# A Minibinder Against a TonB C-Terminal Domain

The surface this binder covers on its target, a TonB C-terminal domain-containing protein, consists of several strands flanked by helices and loops. Aromatic and aliphatic side chains lie among charged groups and backbone atoms available for hydrogen bonding. The 64-residue binder meets them with an N-terminal loop and two helices.

Target sequence: MRNFLRAISFLLLFSCQNTTVPAMAEPASKNIDKILPEQTMKLEKRHDSKPKDNKVYSVSEVEILPKFPGGIQKFYAFLKKNYVIPQELMNDEASRGGVFATIKIEKDGSFSEIKILRDIGYGSGKELERVLRLSPNWIPAIKDGNPVRCLYSIPYYVQ

Starting binder: QKKPEMESMTKDELFSLFQAFSQMKREIKGLGKEEVKYYLSLFYKEFKDNDEYKDYFKEFYKKL

Predicted structure:
């Protein structure tokens, strides 16, 4: 387990901690780079690739995972700070547990979709969605040096 | 709506949950252990025949 997790953890640690994040890829039209060598124009935009890649990648397919600003510990502190436990759930301690969501994180780090994977009743999933919509933009996933859309799942344990 | 409900999950969603649980177990204490074991067993059941991940999940599950 540790060896396989180390491969994933290395991706997490290396990709999330450092700010090799390029600025948003511009939605530039294809200029003349279809005709002329890109090198003659110099790499004024870091990754001259301009294909419209609309694929949503899984976390296993990217080299640098998406990252909340400041890292995973700050993300869960953000969730805990903002999550309001529904009163009924506070009164039903036996029903407490994990609320899970998945998010689509765009190339600019915004969320285009929030899906609740597990709801423990009393609006607990809806509350997680509300809190997630308060999130700042994340640092997006990187594949082959480019920001990509990435599906990312979030377990949040309501205590 | 009092009881836990679970939506159908794709393999990519489950894998991402598993990756998140693994990192949280190492770095963030206080995650519900029984919940982690439950979802990891679902992940293992779904992906046990994938050579890339099966030994990983067996190892991790034993350590819970």
């Amino acid at each position: 387990m540790r060896n396989f997790l180390r491969a994933i953890s290395f991706l997490l640690l290396f990709s999330c901690q450092n700010t090799t994040v390029p600025a948003m890829a511009e939605p530039a039209s294809k200029n003349i780079d279809k005709i002329l060598p890109e090198q003659t124009m110099k790499l004024e935009k870091r990754h001259d690739s301009k294909p419209k890649d609309n694929k949503v990648y899984s976390v296993s397919e990217v080299e640098i995972l998406p990252k909340f600003p400041g890292g995973i510990q700050k993300f869960y502190a953000f969730l805990k700070k903002n999550y309001v436990i529904p009163q009924e759930l506070m009164n039903d301690e036996a029903s407490r547990g994990g609320v899970f969501a998945t998010i689509k994180i765009e190339k600019d780090g915004s969320f285009s979709e929030i899906k609740i994977l597990r709801d423990i009743g009393y609006g607990s999933g809806k509350e997680l969605e509300r809190v997630l919509r308060l999130s700042p933009n994340w640092i997006p996933a990187i594949k082959d040096g480019n920001p990509v859309r990435c599906l990312y799942s979030i377990p949040y344990y309501v205590q | 709506q009092k009881k836990p409900e679970m939506e159908s999950m794709t393999k990519d969603e489950l894998f991402s949950l598993f990756q998140a649980f693994s990192q949280m177990k190492r770095e963030i204490k206080g995650l519900g252990k029984e919940e982690v074991k439950y979802y990891l067993s679902l992940f293992y059941k779904e992906f046990k025949d994938n050579d890339e991940y099966k030994d990983y999940f067996k190892e991790f599950y034993k350590k819970l």

All structures and binding outcomes here are computed predictions, and none comes from an assay. Each round makes replacements in the binder and compares the result with the baseline, the best design so far.

## Round 1: E13->A

With E13->A, predicted affinity falls sharply. In helix 1, the glutamate forms a salt bridge with target K115, lies against target T102, L117 and L151, and takes part in a backbone hydrogen bond with target S153. Alanine has neither the charge nor the reach, which probably explains why the variant finds no reliable binding position. The starting design remains the baseline.

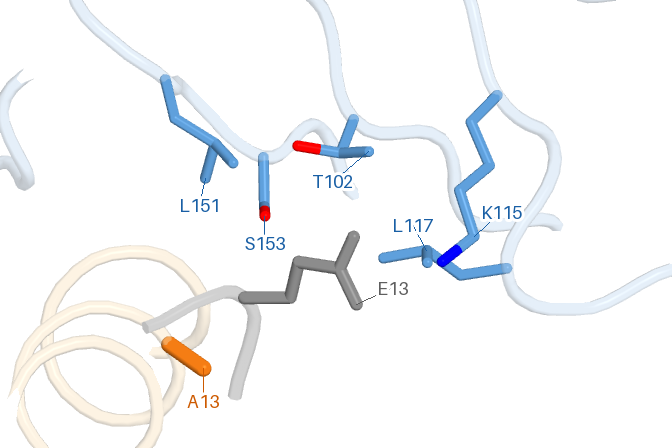
E13->A near target T102, K115, L117, L151 and S153, with the old side chain gray, the new one orange and target residues blue. Dashes in these pictures mark polar contacts in a single prediction; the text follows the consensus of the predictions, so the two can differ.

## Round 2: A20->S and Y39->M

Together, A20->S and Y39->M raise predicted affinity. In helix 1, serine keeps alanine's contact with target P155 and adds a hydrogen bond to the backbone of target S153. In helix 2, tyrosine rests on target F100 and R118, whereas methionine meets target Y157 through packing and a backbone hydrogen bond. The binder shifts, bringing its Q19 against target V59. Either replacement could be responsible, and both enter the baseline.

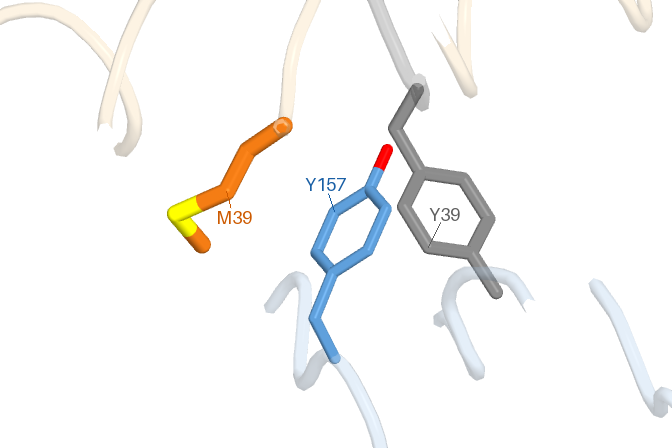
Y39->M beside target Y157.

## Round 3: S16->L

Predicted affinity drops steeply with S16->L. This helix 1 serine sits against target V59 and S153, hydrogen bonding to the latter's backbone. Leucine removes the hydroxyl and adds bulk where there seems to be little room. No dependable complex emerges, so serine stays.

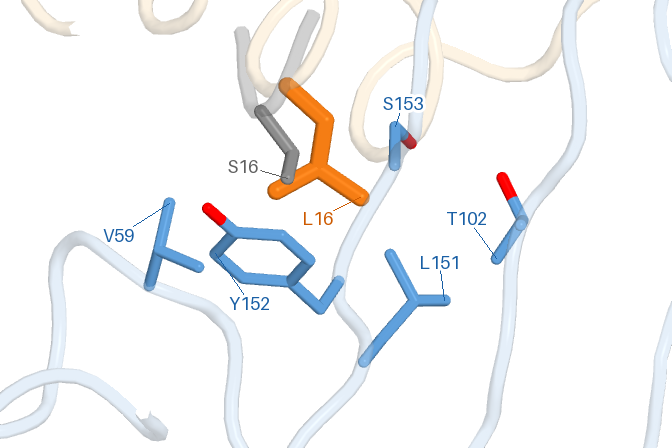
S16->L among target V59, L151, Y152 and S153.

## Round 4: E13->I, I28->Q and M39->W

The combination of E13->I, I28->Q and M39->W brings a large fall in predicted affinity, and the binder cannot be placed with confidence. Position 13 gives up the charge that pairs with target K115, loop position 28 turns polar beside target Y76, and position 39 grows bulkier beside target Y157. Round 1 makes the lost glutamate a likely cause, though the others may contribute. None is kept.

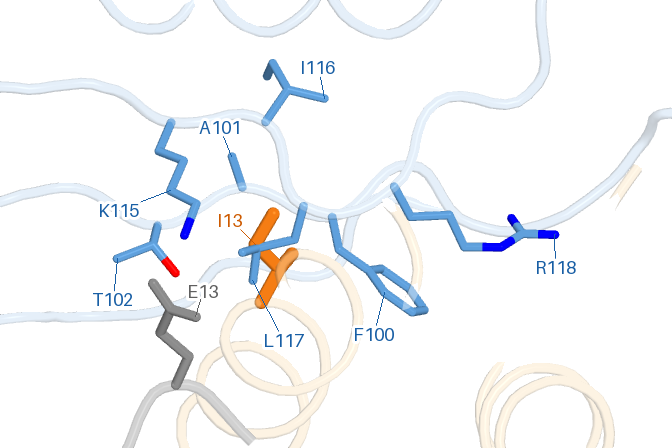
E13->I near target F100, T102, K115 and L117.

## Round 5: L42->E

L42->E lifts predicted affinity. The helix 2 leucine touches target Y157, while the glutamate has no persistent partner in this model. The binder moves: its E35 and Y38 gain contact with target Y157 and its M39 with target G98, while its F21 leaves Y157. The benefit may come from this repositioning, since direct contacts at position 42 do not explain it. Glutamate joins the baseline.

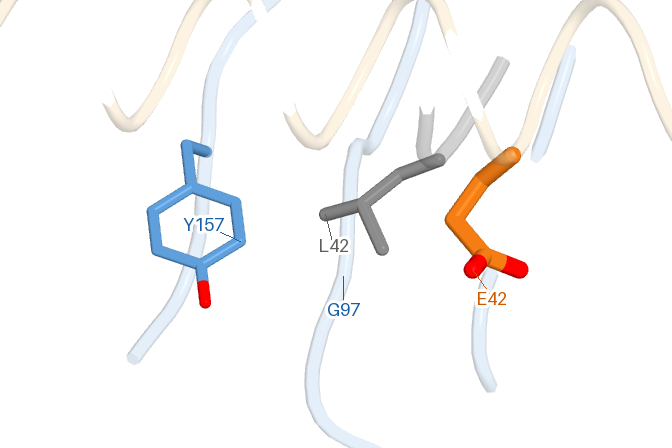
L42->E near target G97 and Y157.

## Round 6: E7->D and I28->K

E7->D with I28->K leaves predicted affinity about level. Both loop positions disengage: E7's packing and backbone hydrogen bond with target L117 disappear, as does I28's packing against target I72 and Y76. Binder L31 takes over the latter pair, and binder Y38 reaches target R96, perhaps compensating. The baseline stands.

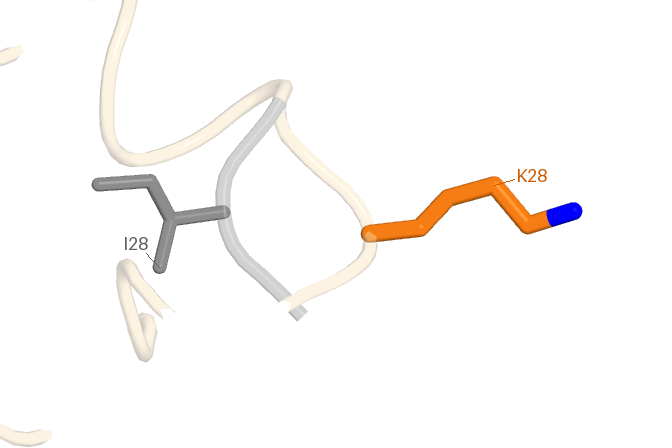
I28->K, with no target residue close enough to be drawn.

## Round 7: Q23->E, E35->Q and F43->L

Predicted affinity rises with Q23->E, E35->Q and F43->L. In helix 1, position 23 keeps its hydrogen bond to target Y152 but loses contact with target I72; a carboxylate may be the stronger acceptor here. In helix 2, positions 35 and 43 still touch target Y157 and F100, respectively. Binder E27 gains a backbone hydrogen bond with target Q73, while binder E7 releases target L117. No single cause is evident, and all three replacements carry forward.

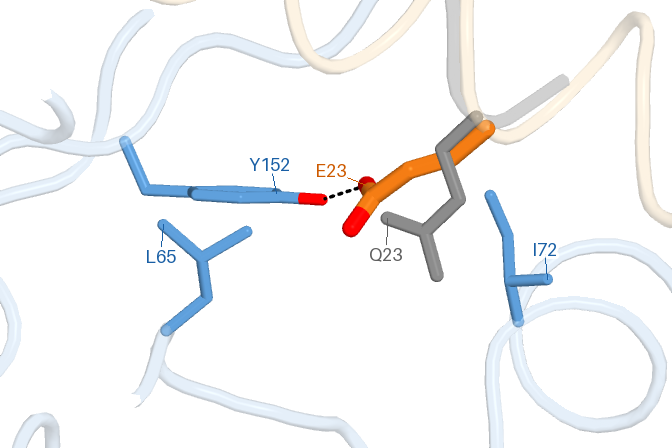
Q23->E near target L65, I72 and Y152.

## Round 8: S16->A and I28->M

After S16->A and I28->M, predicted affinity is essentially unchanged. Alanine stays against target Y152 and S153 but loses the hydrogen bond and the contact with target V59. Methionine in the loop reaches target I72 as well as Y76. Unless this masks a loss, small size seems to matter more at position 16 than the hydroxyl. Neither replacement is adopted.

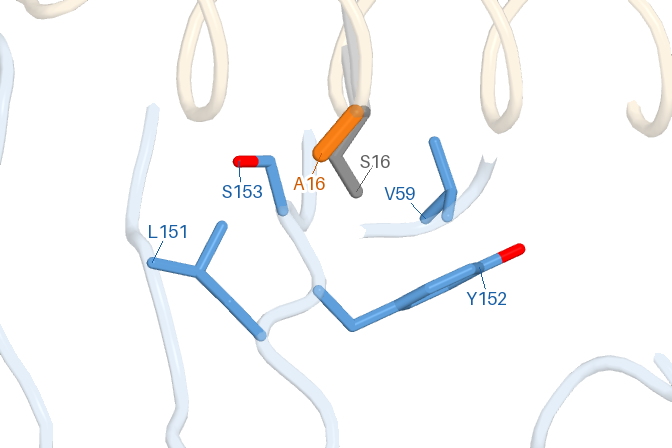
S16->A among target V59, L151, Y152 and S153.

## Round 9: M6->I and E42->K

Pairing M6->I with E42->K lowers predicted affinity greatly. In the current baseline, both positions engage target R118, the loop methionine by packing and the glutamate through a salt bridge. Neither new residue holds a contact, and lysine plausibly repels the arginine. Binder F21, E27 and M39 also lose contacts, although binder F15 gains target V59 and S60. The pair is discarded.

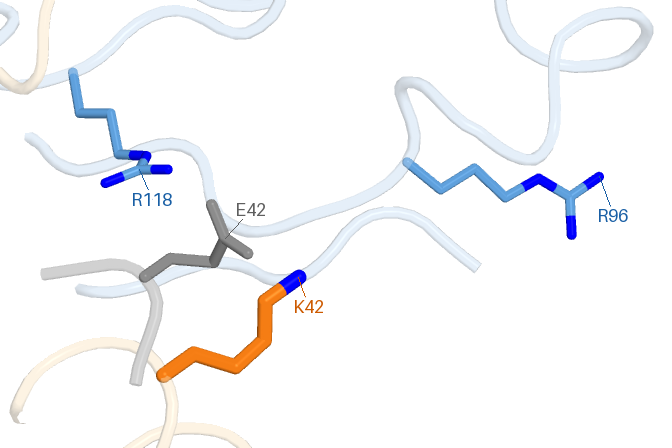
E42->K near target R96 and R118.

## Round 10: D12->N, S16->A and F21->L

Predicted affinity falls when D12->N, S16->A and F21->L are combined in helix 1. Asparagine still touches target S58 but lacks the charge, and alanine keeps serine's packing without its hydrogen bond. Leucine retains target P155 but misses target F100, which phenylalanine reaches. Since alanine is tolerated in round 8, the other two are suspects, though neither is tested alone. The baseline holds.

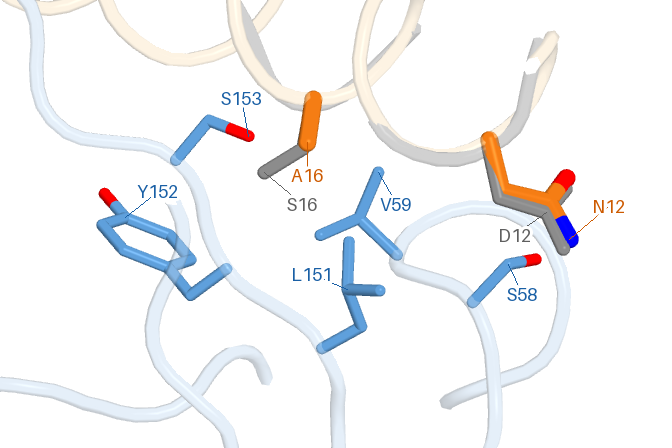
S16->A and D12->N near target S58, V59, Y152 and S153.

## Round 11: E5->K and S16->K

E5->K and S16->K send predicted affinity far down, leaving no credible docked arrangement. E5, in the N-terminal loop, only grazes target L117, whereas S16 nestles against target V59, Y152 and S153. A long, charged lysine probably crowds that site, as leucine appears to, though the charge reversal at position 5 may add to the damage. Both are dropped.

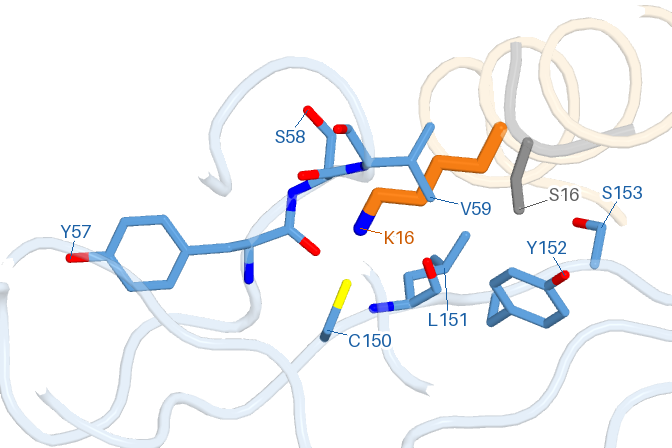
S16->K near target V59, L151, Y152 and S153.

## Round 12: P4->F and M9->I

With P4->F and M9->I, predicted affinity holds roughly steady. In the N-terminal loop, phenylalanine extends proline's contact with target R118 to I116 and L117, and isoleucine touches target L117 as methionine does. Binder Q35 adds a hydrogen bond to target Q159. The wider contact brings no evident benefit, and the baseline is retained.

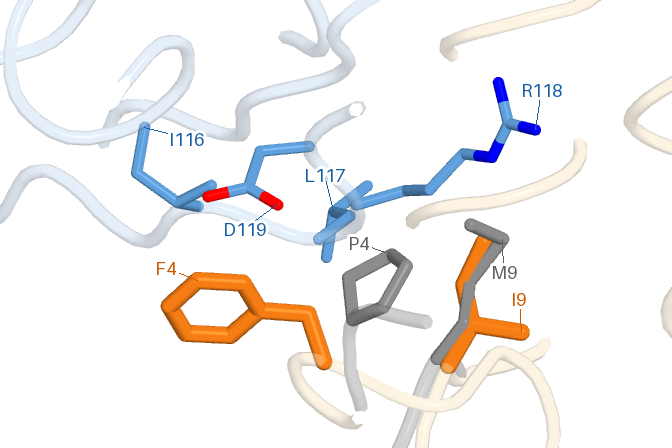
P4->F and M9->I along target I116, L117, R118 and D119.

## Round 13: M9->P and Y38->L

M9->P and Y38->L produce a rise in predicted affinity. Proline gives up methionine's contact with target L117, but binder E7 regains its packing and backbone hydrogen bond there, and binder P4 meets target I120. Proline's restricted backbone may help arrange the loop. In helix 2, leucine keeps tyrosine's contact with target Y157 but not G97. Their contributions cannot be separated, and both pass into the baseline.

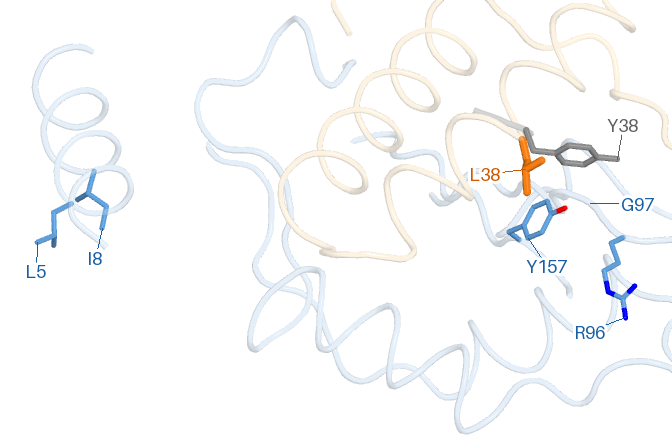
Y38->L near target R96, G97 and Y157.

## Round 14: E42->R

Under E42->R, predicted affinity plunges. The glutamate now lies against target G97 and R118, hydrogen bonds to the backbone of target G98 and forms a salt bridge with R118. Arginine sustains none of this, and binder E7, L38 and M39 lose contacts too. This single replacement supports the inference from round 9 that positive charge is unwelcome here. Glutamate remains.

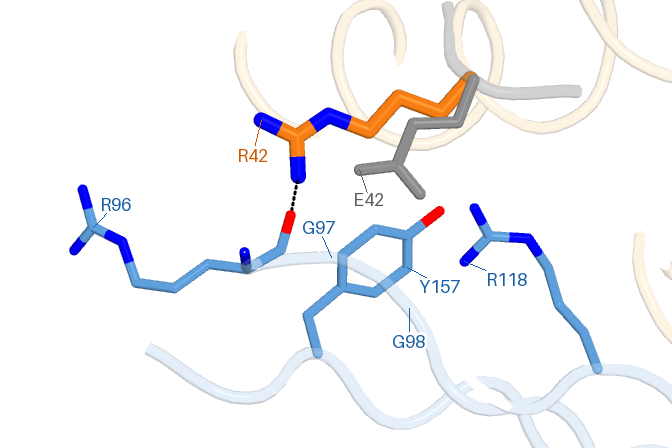
E42->R near target R96, G97, G98, R118 and Y157.

## Round 15: E27->D

E27->D makes little difference to predicted affinity. At the end of helix 1, the shorter acid still touches target I72 but loses the backbone hydrogen bond with target Q73, suggesting that this bond contributes little. The baseline keeps E27.

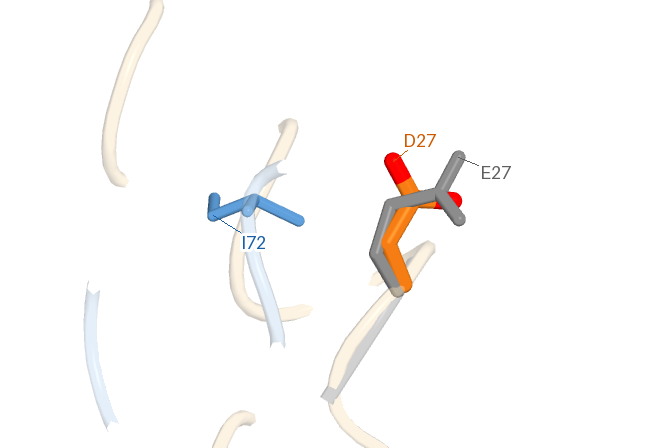
E27->D beside target I72.

## Round 16: S20->Y

A large fall in predicted affinity follows S20->Y. Tyrosine touches target I72, F75, Y152, I154 and P155, but sacrifices serine's hydrogen bond to the backbone of target S153. Binder E13, E23 and M24 gain contacts, while binder E7, S16 and M39 lose some. The ring probably disturbs the close seating of helix 1, despite touching more of the target. Serine is kept.

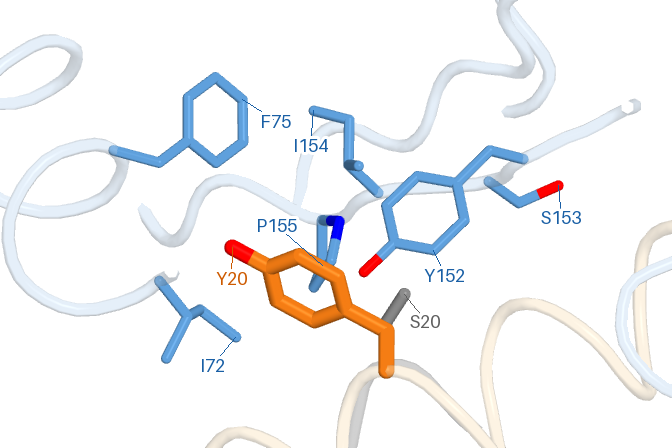
S20->Y among target I72, F75, Y152, S153, I154 and P155.

## What the target wants from a binder

The best design is the baseline from round 13, with predicted affinity far above the start and a confidently modelled interface. It carries M9->P, A20->S, Q23->E, E35->Q, Y38->L, Y39->M, L42->E and F43->L.

Final binder: QKKPEMESPTKDELFSLFQSFSEMKREIKGLGKEQVKLMLSELYKEFKDNDEYKDYFKEFYKKL

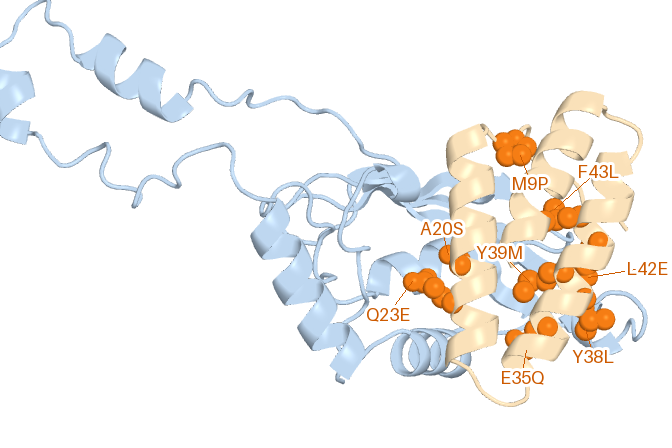
The final complex, with the target pale blue, the binder pale orange and side chains that differ from the start as orange spheres.

The predictions favor glutamates at binder positions 13 and 42, opposite target K115 and R118. They also favor small residues at binder positions 16 and 20, where serines hydrogen bond to the backbone of target S153.

Around these anchors, the favored design sets nonpolar L17, F21, M24, L38, M39 and L43 against the patch formed by target F100, P155 and Y157, while its E23 hydrogen bonds to target Y152. Binder positions 27 and 28 appear more forgiving, and the N-terminal loop accepts several side-chain changes.

The predictions argue against removing the acid at binder position 13, putting a positive charge at 42, or placing bulky residues at 16 or 20, even when that bulk adds contacts.